Nanobody variants against a bacterial dinitrogenase iron-molybdenum cofactor biosynthesis protein

Target sequence: MKVAVGVNDAGMIASHLGKTKIFLIFSKVGDEVSFVDRRVTDGQHTNHIIDDINDCDAVISGKIGAGMVESLKKINIEAVIQEDIADPFEAVESMKV

Starting nanobody, numbered sequentially along the chain: EVQLVESGGGVVQPGGSLRLSCAASGFTISDYDMYWYRQAAGIERELIASIVLGFLTLYVDSVKGRFTISRDNSENTMYLQMNSLRAEDTGLYYCAALNYFKPTKHAADSDYWGQGTLVTVSS

Structure prediction before any mutation:
């Protein structure tokens, strides 16, 4: 399972997916979580998010708009809203797979 | 001239320790995400340890708790402390650097790469 986490410049989970420029990419297999990549967008438009994570199975962020949730579902990406855990690694560890 | 030079590889018994160094010249590592990759024979290169955004240390699961990535910006050098080494840790270890601001889909498209240092864990 490949999980993207939208993060801010401080490396904490971004408050809103739509404004996210940095993704940390993790692999989760059972309880095993590995950091596997870092992605940085070059643009400020909605489609860059999908282009950056289209190979992932899930995305974790703070707020995710309903339209974005539906767009992600169409390409088999689960949208995981995380407002309690700020640390990206911990958030991936806590996912129910 | 830009250079990353790995050192500190060698032969060690299972359970042993090694400390790898990655000395940078021609650029300042403080402006870069820094990575360690390893490549075992017949396998694609694997990202194993990272310093991202200048401070966030992240690992592949198989090395977590055993390996520690660090850097010394005043020496322009990154390190990998490897403890509790296992036979599966055998391989060629590369350091890599990718500028914070470079839009990049994959860390494997890093700006600079070292030539590698060999680590052999054998009984």
């Amino acid at each position: 399972m490949k999980v993207a986490v939208g993060v801010n410049d401080a490396g904490m989970i971004a408050s809103h997916l739509g404004k996210t420029k940095i993704f940390l990419i993790f692999s989760k297999v059972g309880d095993e979580v590995s950091f596997v990549d870092r992605r940085v967008t070059d643009g400020q438009h909605t489609n860059h998010i999908i282009d950056d994570i289209n190979d992932c199975d899930a995305v974790i962020s703070g707020k995710i708009g309903a339209g974005m949730v539906e767009s992600l579902k169409k390409i088999n990406i689960e949208a995981v809203i995380q407002e309690d855990i700020a640390d990206p690694f911990e958030a991936v560890e806590s996912m129910k797979v | 001239e830009v250079q990353l030079v790995e050192s500190g590889g060698g032969v060690v018994q299972p359970g042993g320790s090694l400390r790898l160094s990655c000395a940078a010249s021609g650029f300042t590592i403080s402006d870069y995400d820094m990575y360690w990759y390893r490549q075992a024979a017949g396998i694609e290169r694997e990202l194993i340890a990272s310093i991202v955004l200048g401070f966030l240390t992240l690992y592949v699961d198989s090395v977590k708790g055993r390996f520690t990535i660090s850097r010394d910006n005043s020496e322009n050098t990154m390190y990998l402390q490897m403890n509790s080494l296992r036979a599966e840790d055998t391989g060629l270890y590369y350091c890599a650097a990718l500028n914070y601001f470079k839009p990049t889909k994959h860390a494997a498209d890093s700006d600079y790469w070292g030539q590698g240092t060999l680590v052999t864990v054998s009984s």

All structures and changes in binding described here are computed, and none is measured.

1. What do p.Asp33Tyr and p.Tyr59Thr do to the starting nanobody, the first incumbent? Its Asp33, in CDR1, forms a salt bridge with target Arg38, and its Tyr59, in CDR2, pairs backbones with target Phe35. The candidate is a far poorer predicted binder, with no reliable pose. Losing the salt bridge is a plausible cause, though this pair cannot separate the replacements.

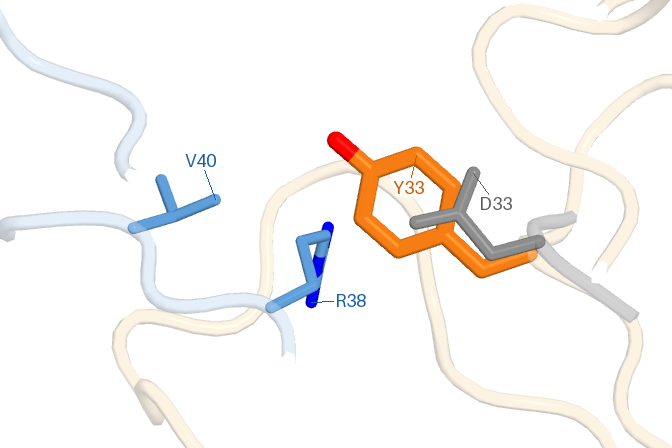
Binder p.Asp33Tyr on the incumbent's pose, with the old side chain gray, the new one orange, and target Arg38 and Val40 blue. Each close-up shows one of several predicted models, with close polar atoms joined by dashes; the text counts only contacts that most of the models share.

2. How do p.Leu58Tyr and p.Pro103Trp fare? CDR2's Leu58 rests against target Phe26 and Phe35, and CDR3's Pro103 against target Thr41 and Asp42. Predicted affinity is much lower, and the nanobody cannot be placed with confidence. Either larger ring may crowd an existing contact.

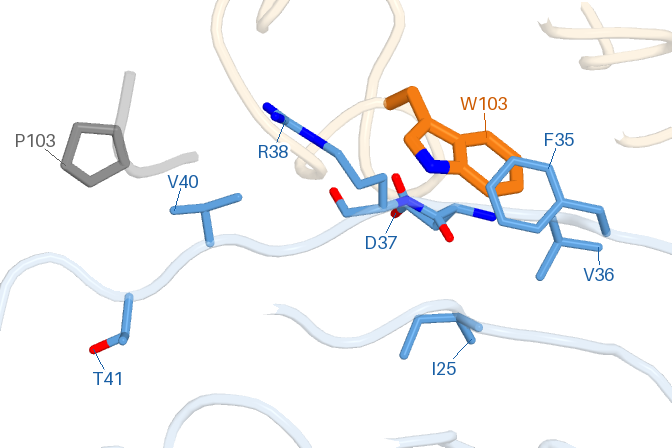
Binder p.Pro103Trp on the incumbent's pose, near target Arg38, Val40 and Thr41.

3. What follows from p.Leu56Ser with p.Asn99Trp? CDR2's Leu56 grazes target Gly11 and Leu24, while CDR3's Asn99 just reaches target Arg38. The result is a far poorer predicted binder. Its placement is uncertain, and such light original contacts do not explain the drop.

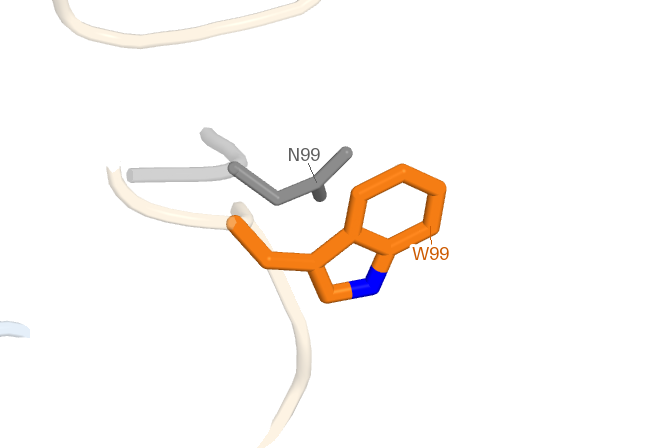
Binder p.Asn99Trp on the incumbent's pose, with no target residue close enough to draw.

4. What does p.Val52Ile do alone? Val52, in CDR2, lies against target Phe35. Predicted affinity is lower. Ile52 keeps that contact, and binder Leu53 and Leu56 settle against target Ile22 and Gly11, respectively, so the contacts leave the decline unexplained.

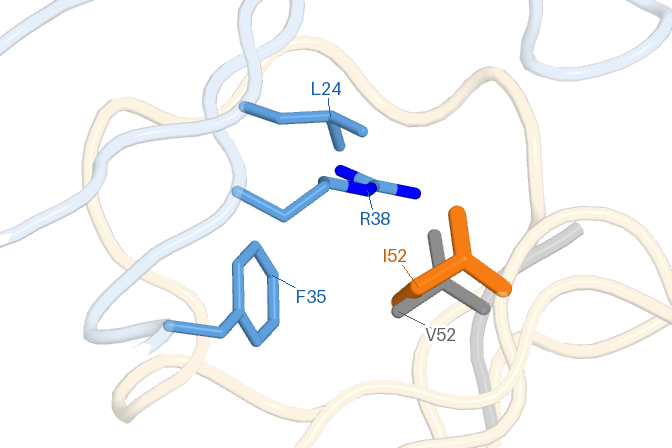
Binder p.Val52Ile with target Leu24, Phe35 and Arg38.

5. How does CDR3 take p.Lys105Arg? Lys105 hydrogen-bonds through its backbone to target Arg39 and also bonds to the backbone of target Asp51. This candidate is a much poorer predicted binder and lacks a dependable pose. The charge is unchanged, so arginine's broader tip may fit badly in this version of the nanobody.

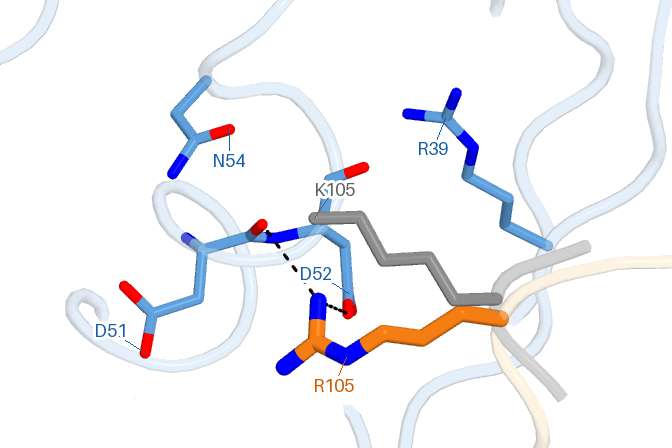
Binder p.Lys105Arg with target Arg39, Asp51, Asp52 and Asn54.

6. What happens with p.Tyr35Arg and p.Tyr59Glu? CDR1's Tyr35 brushes target Arg38, and CDR2's Tyr59 shares a backbone hydrogen bond with target Phe35. Predicted affinity is far lower, and no trustworthy complex emerges. A positive charge beside target Arg38 could be repelled, although the glutamate may also contribute.

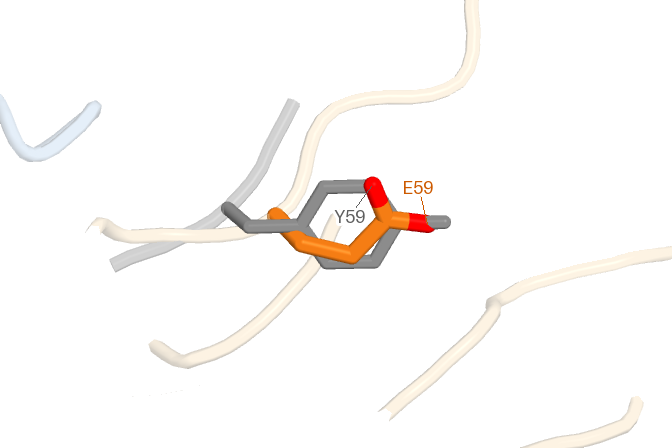
Binder p.Tyr59Glu on the incumbent's pose, with no target residue near enough to show.

7. Where do p.Leu53Thr and p.Thr104Leu lead? CDR2's Leu53 skims target Asn8, Asp9, Gly11 and Ile22, and CDR3's Thr104 pairs backbones with target Val40. They give a much poorer predicted binder, whose pose is unresolved. Leucine lacks threonine's branching next to the backbone, which may help hold position 104 extended for pairing.

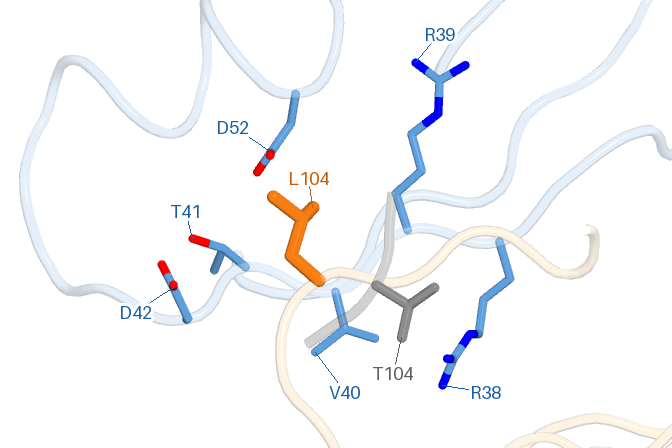
Binder p.Thr104Leu on the incumbent's pose, near target Arg39, Val40 and Thr41.

8. What is the effect of p.His106Lys? His106, in CDR3, hydrogen-bonds to target Asp37. The candidate is a poorer predicted binder. Lys106 only brushes target Asp37 and Arg38, and binder Lys105 loses its backbone bond to target Arg39. No salt bridge forms despite the opposite charges, and the disturbance next door may account for part of the cost.

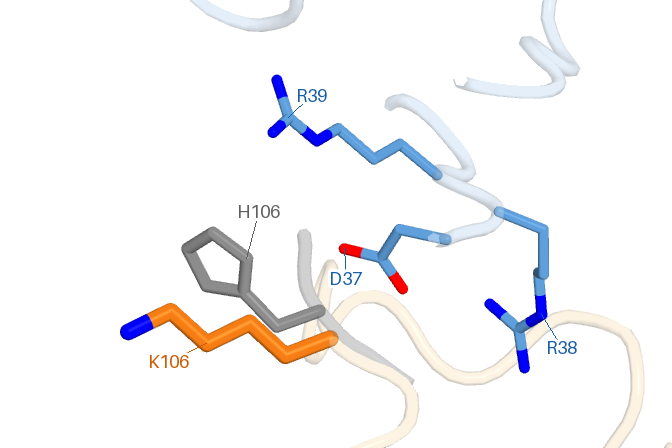
Binder p.His106Lys with target Asp37, Arg38 and Arg39.

9. How do p.Leu53Ile and p.Asn99Phe compare with the incumbent? Binder Leu53 lightly meets target Asn8, Asp9, Gly11 and Ile22, and binder Asn99 grazes target Arg38. Predicted affinity is much lower, with no convincing pose. As in candidate 3, a ring at position 99 may be hard to accommodate, but neither case tests it alone.

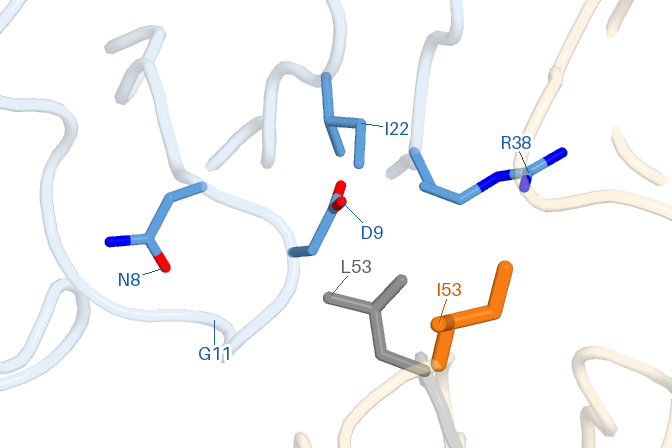
Binder p.Leu53Ile on the incumbent's pose, near target Asn8, Asp9, Gly11 and Ile22.

10. What comes of p.Asn99Met with p.Pro103Arg? In CDR3, Asn99 has slight contact with target Arg38, and Pro103 sits against target Thr41 and Asp42. The pair makes a poorer predicted binder. Met99 still grazes target Arg38, while Arg103 keeps proline's contacts and adds a salt bridge to target Asp52. Framework Lys64 also bonds to the backbone of target Val33. These gains do not explain the result; perhaps proline's rigidity matters more.

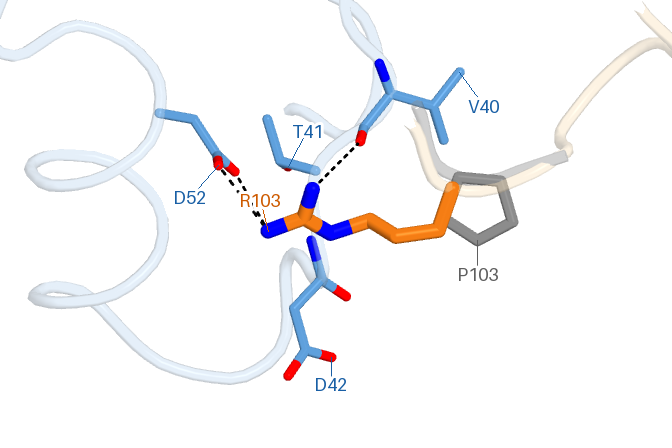
Binder p.Pro103Arg with target Val40, Thr41, Asp42 and Asp52.

11. What if p.Leu56Thr and p.Lys102Ala shorten two side chains? CDR2's Leu56 skims target Gly11 and Leu24, and CDR3's Lys102 skims target Arg38 and Val40. Predicted affinity is far lower. The bound arrangement is uncertain, and these marginal contacts offer no clear reason.

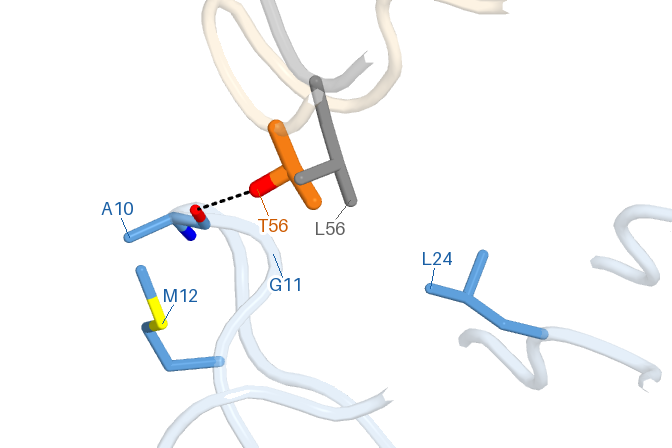
Binder p.Leu56Thr with target Ala10, Gly11, Met12 and Leu24.

12. How does the nanobody respond to p.Leu53Tyr and p.Lys105Tyr? Its Leu53 brushes target Asn8, Asp9, Gly11 and Ile22, and its Lys105 hydrogen-bonds with target Arg39 and Asp51. It becomes a much poorer predicted binder, without a credible pose. Removing a positive charge near the target's aspartates could be responsible, as could the bulk of either ring.

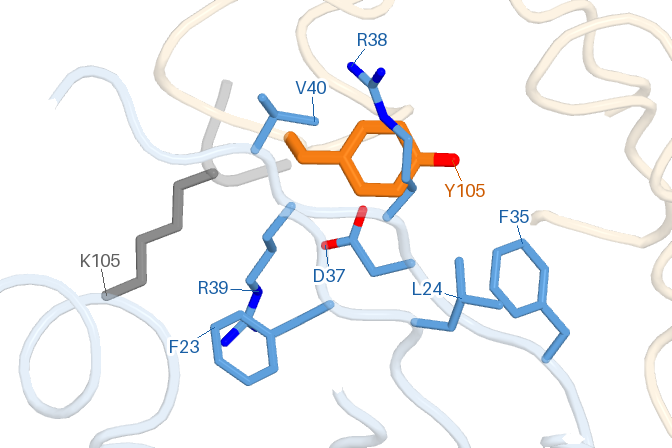
Binder p.Lys105Tyr on the incumbent's pose, near target Asp37, Arg38, Arg39 and Val40.

13. What does p.Asp33Tyr do by itself? It replaces the CDR1 carboxylate that pairs with target Arg38. Predicted affinity is far lower, and no reliable pose is found. This replacement is therefore enough to produce a drop like that of candidate 1, probably because neutral, bulky tyrosine cannot supply the salt bridge.

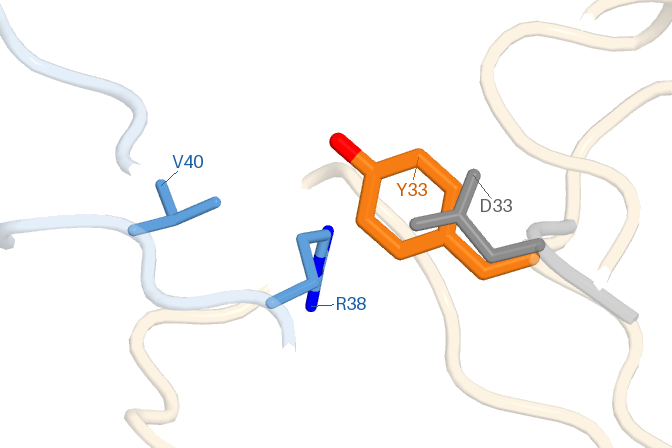
Binder p.Asp33Tyr on the incumbent's pose, beside target Arg38 and Val40.

14. What about p.Val52Ala with p.Ala107Gly? Binder Val52 leans on target Phe35, and the backbone of CDR3's Ala107 hydrogen-bonds to target Asp37. This is a far poorer predicted binder, and its position on the target is unclear. Alanine may cover too little of the aromatic ring, or glycine may loosen the loop.

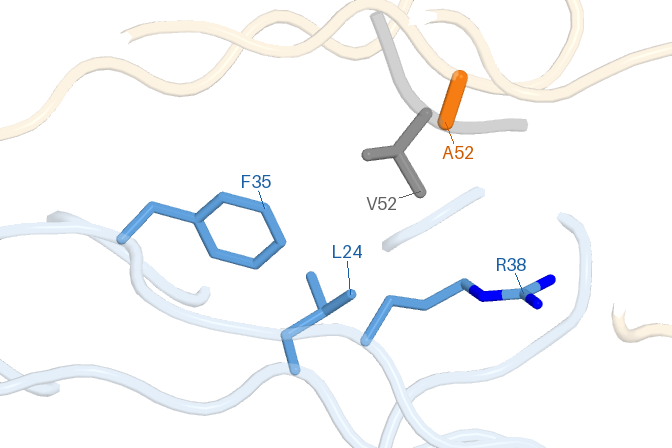
Binder p.Val52Ala on the incumbent's pose, near target Leu24, Phe35 and Arg38.

15. How do p.Tyr59Phe and p.His106Tyr turn out? Binder Tyr59 pairs backbones with target Phe35, and binder His106 bonds to target Asp37. Predicted affinity is about the same, so the incumbent stays. Phe59 keeps the backbone bond, which needs no hydroxyl, while Tyr106 only grazes target Asp37, Arg38 and Arg39. Binder Tyr100 loses its backbone bond to target Arg38. Binder Lys105 nears the like charge of target Arg39 but gains contact with target Asp52 and a bond to target Asn54, so gains and losses may cancel.

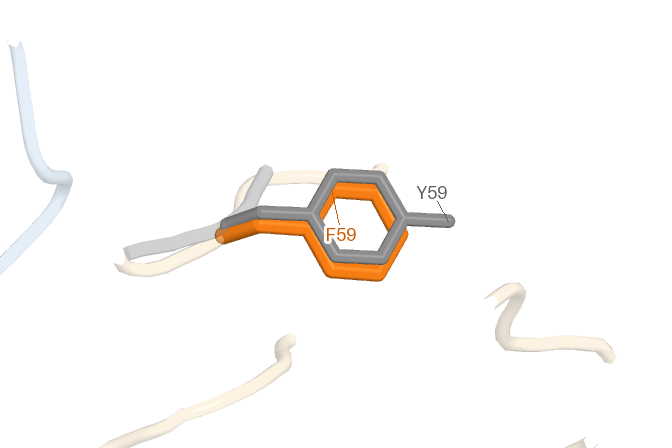
Binder p.Tyr59Phe, with no target residue close enough to draw.

16. What do p.Asn99Arg and p.Thr104Val bring to CDR3? Asn99 just reaches target Arg38, and Thr104 pairs backbones with target Val40. The candidate is a better predicted binder and becomes the incumbent. Val104 keeps the pairing, and Arg99 gains a backbone hydrogen bond to target Arg38 as binder Tyr100 loses one. Binder Pro103 now meets target Val40, and binder Lys105 meets target Asp52 while nearing the positive target Arg39. The loop may be seated more favorably, with valine preserving threonine's branched shape, but neither replacement can be credited alone.

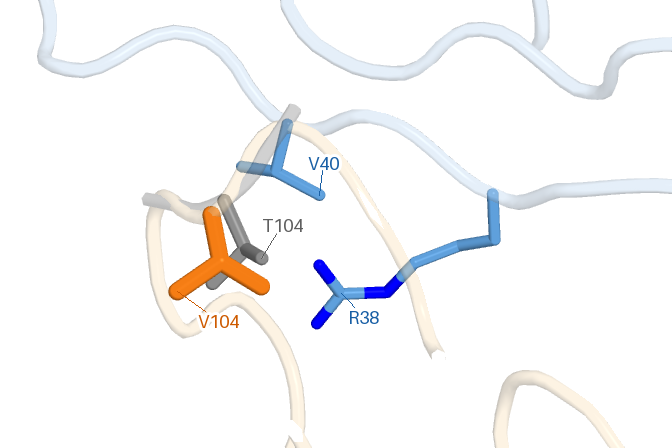
Binder p.Thr104Val with target Arg38 and Val40.

17. How does this incumbent take p.Asp33Asn and p.His106Tyr? Its Asp33 makes the salt bridge to target Arg38, and its His106 bonds to target Asp37. Predicted affinity is much lower, with no dependable pose. Because Tyr106 is tolerated in candidate 15, albeit in another setting, suspicion falls on Asn33, which has aspartate's size without its charge.

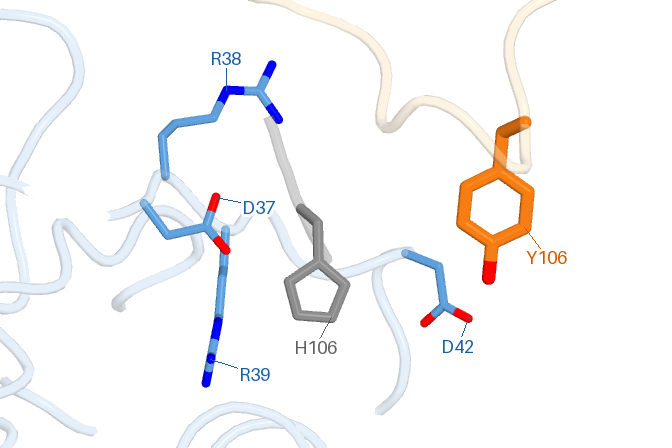
Binder p.His106Tyr on the incumbent's pose, near target Asp37, Arg38, Arg39 and Asp42.

18. What happens when p.Val52Ile and p.Lys105Arg come together? Binder Val52 touches target Phe35, while binder Lys105 lies against target Arg39 and Asp52 and hydrogen-bonds with target Arg39 and Asp51. Predicted affinity is higher, and both replacements are carried forward. Ile52 stays on target Phe35, and binder Leu53 gains contact with target Asp9 and Ala10. Arg105 gives up the backbone bond to target Arg39 and the packing against target Asp52, but adds a hydrogen bond to target Asn54 and a salt bridge to target Asp55. Each replacement alone lowers the starting design's predicted affinity, so the benefit seems to depend on their pairing or on binder Arg99 and Val104.

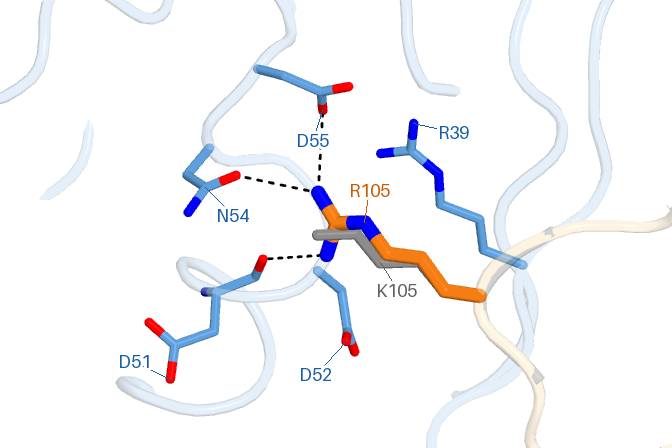
Binder p.Lys105Arg with target Arg39, Asp51, Asp52, Asn54 and Asp55.

19. What does p.Tyr100Lys change? In the incumbent, CDR3's Tyr100 only brushes target Arg38. The candidate is a better predicted binder and takes over. Lys100 touches that arginine just as lightly. Binder Leu53 shifts from target Asp9 and Ala10 to target Gly11 and Ile22, and binder Phe55 leaves target Ala10. Direct contacts at position 100 do not explain the gain, though added positive charge may suit this acidic target.

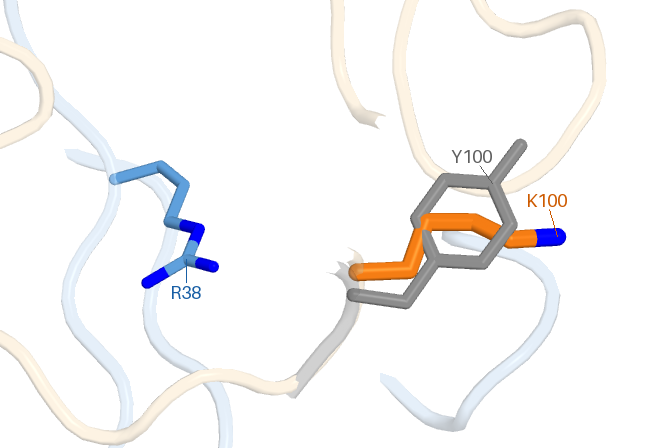
Binder p.Tyr100Lys with target Arg38.

The best design overall carries p.Val52Ile, p.Asn99Arg, p.Tyr100Lys, p.Thr104Val and p.Lys105Arg. It is a far better predicted binder than the start, and its interface is modelled with confidence.

Final sequence: EVQLVESGGGVVQPGGSLRLSCAASGFTISDYDMYWYRQAAGIERELIASIILGFLTLYVDSVKGRFTISRDNSENTMYLQMNSLRAEDTGLYYCAALRKFKPVRHAADSDYWGQGTLVTVSS

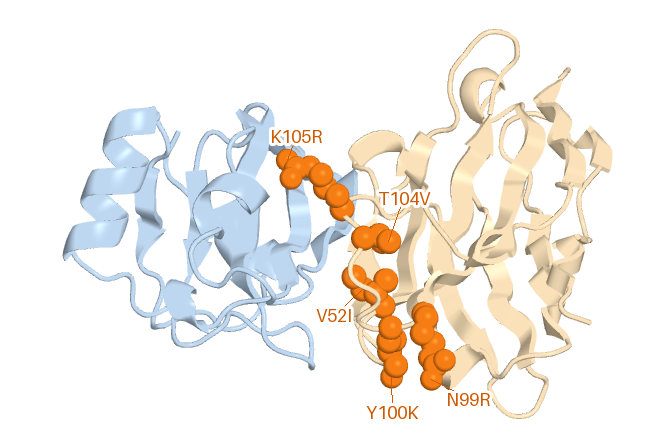
The final complex, with the target pale blue, the binder pale orange and side chains that differ from the start as orange spheres.

The predictions favor a binder that grips the target from Phe35 to Val40. Binder position 33 calls for a negatively charged aspartate facing target Arg38. Binder Leu47, Ser50, Leu58 and a branched aliphatic residue at 52 cover target Phe35, while an aromatic residue at 59 pairs with its backbone.

In CDR3, they favor Arg99 together with Val104, lysine at 100 and proline at 103. Backbone bonds from binder positions 99, 102, 104 and 107 hold the loop along target Asp37, Arg38 and Val40, and binder His106 adds a bond to target Asp37. Position 105 suits a long, positive side chain reaching the target's aspartates, with arginine favored only alongside binder Ile52, Arg99 and Val104.

The predictions disfavor losing the charge at binder position 33 or putting lysine at 106. On the weaker evidence of paired replacements, they also disfavor aromatic rings at 99, 103 or 105 and smaller residues at 52 or 56. Extra contacts alone do not ensure higher predicted affinity, and a replacement's value can depend on the rest of the binder.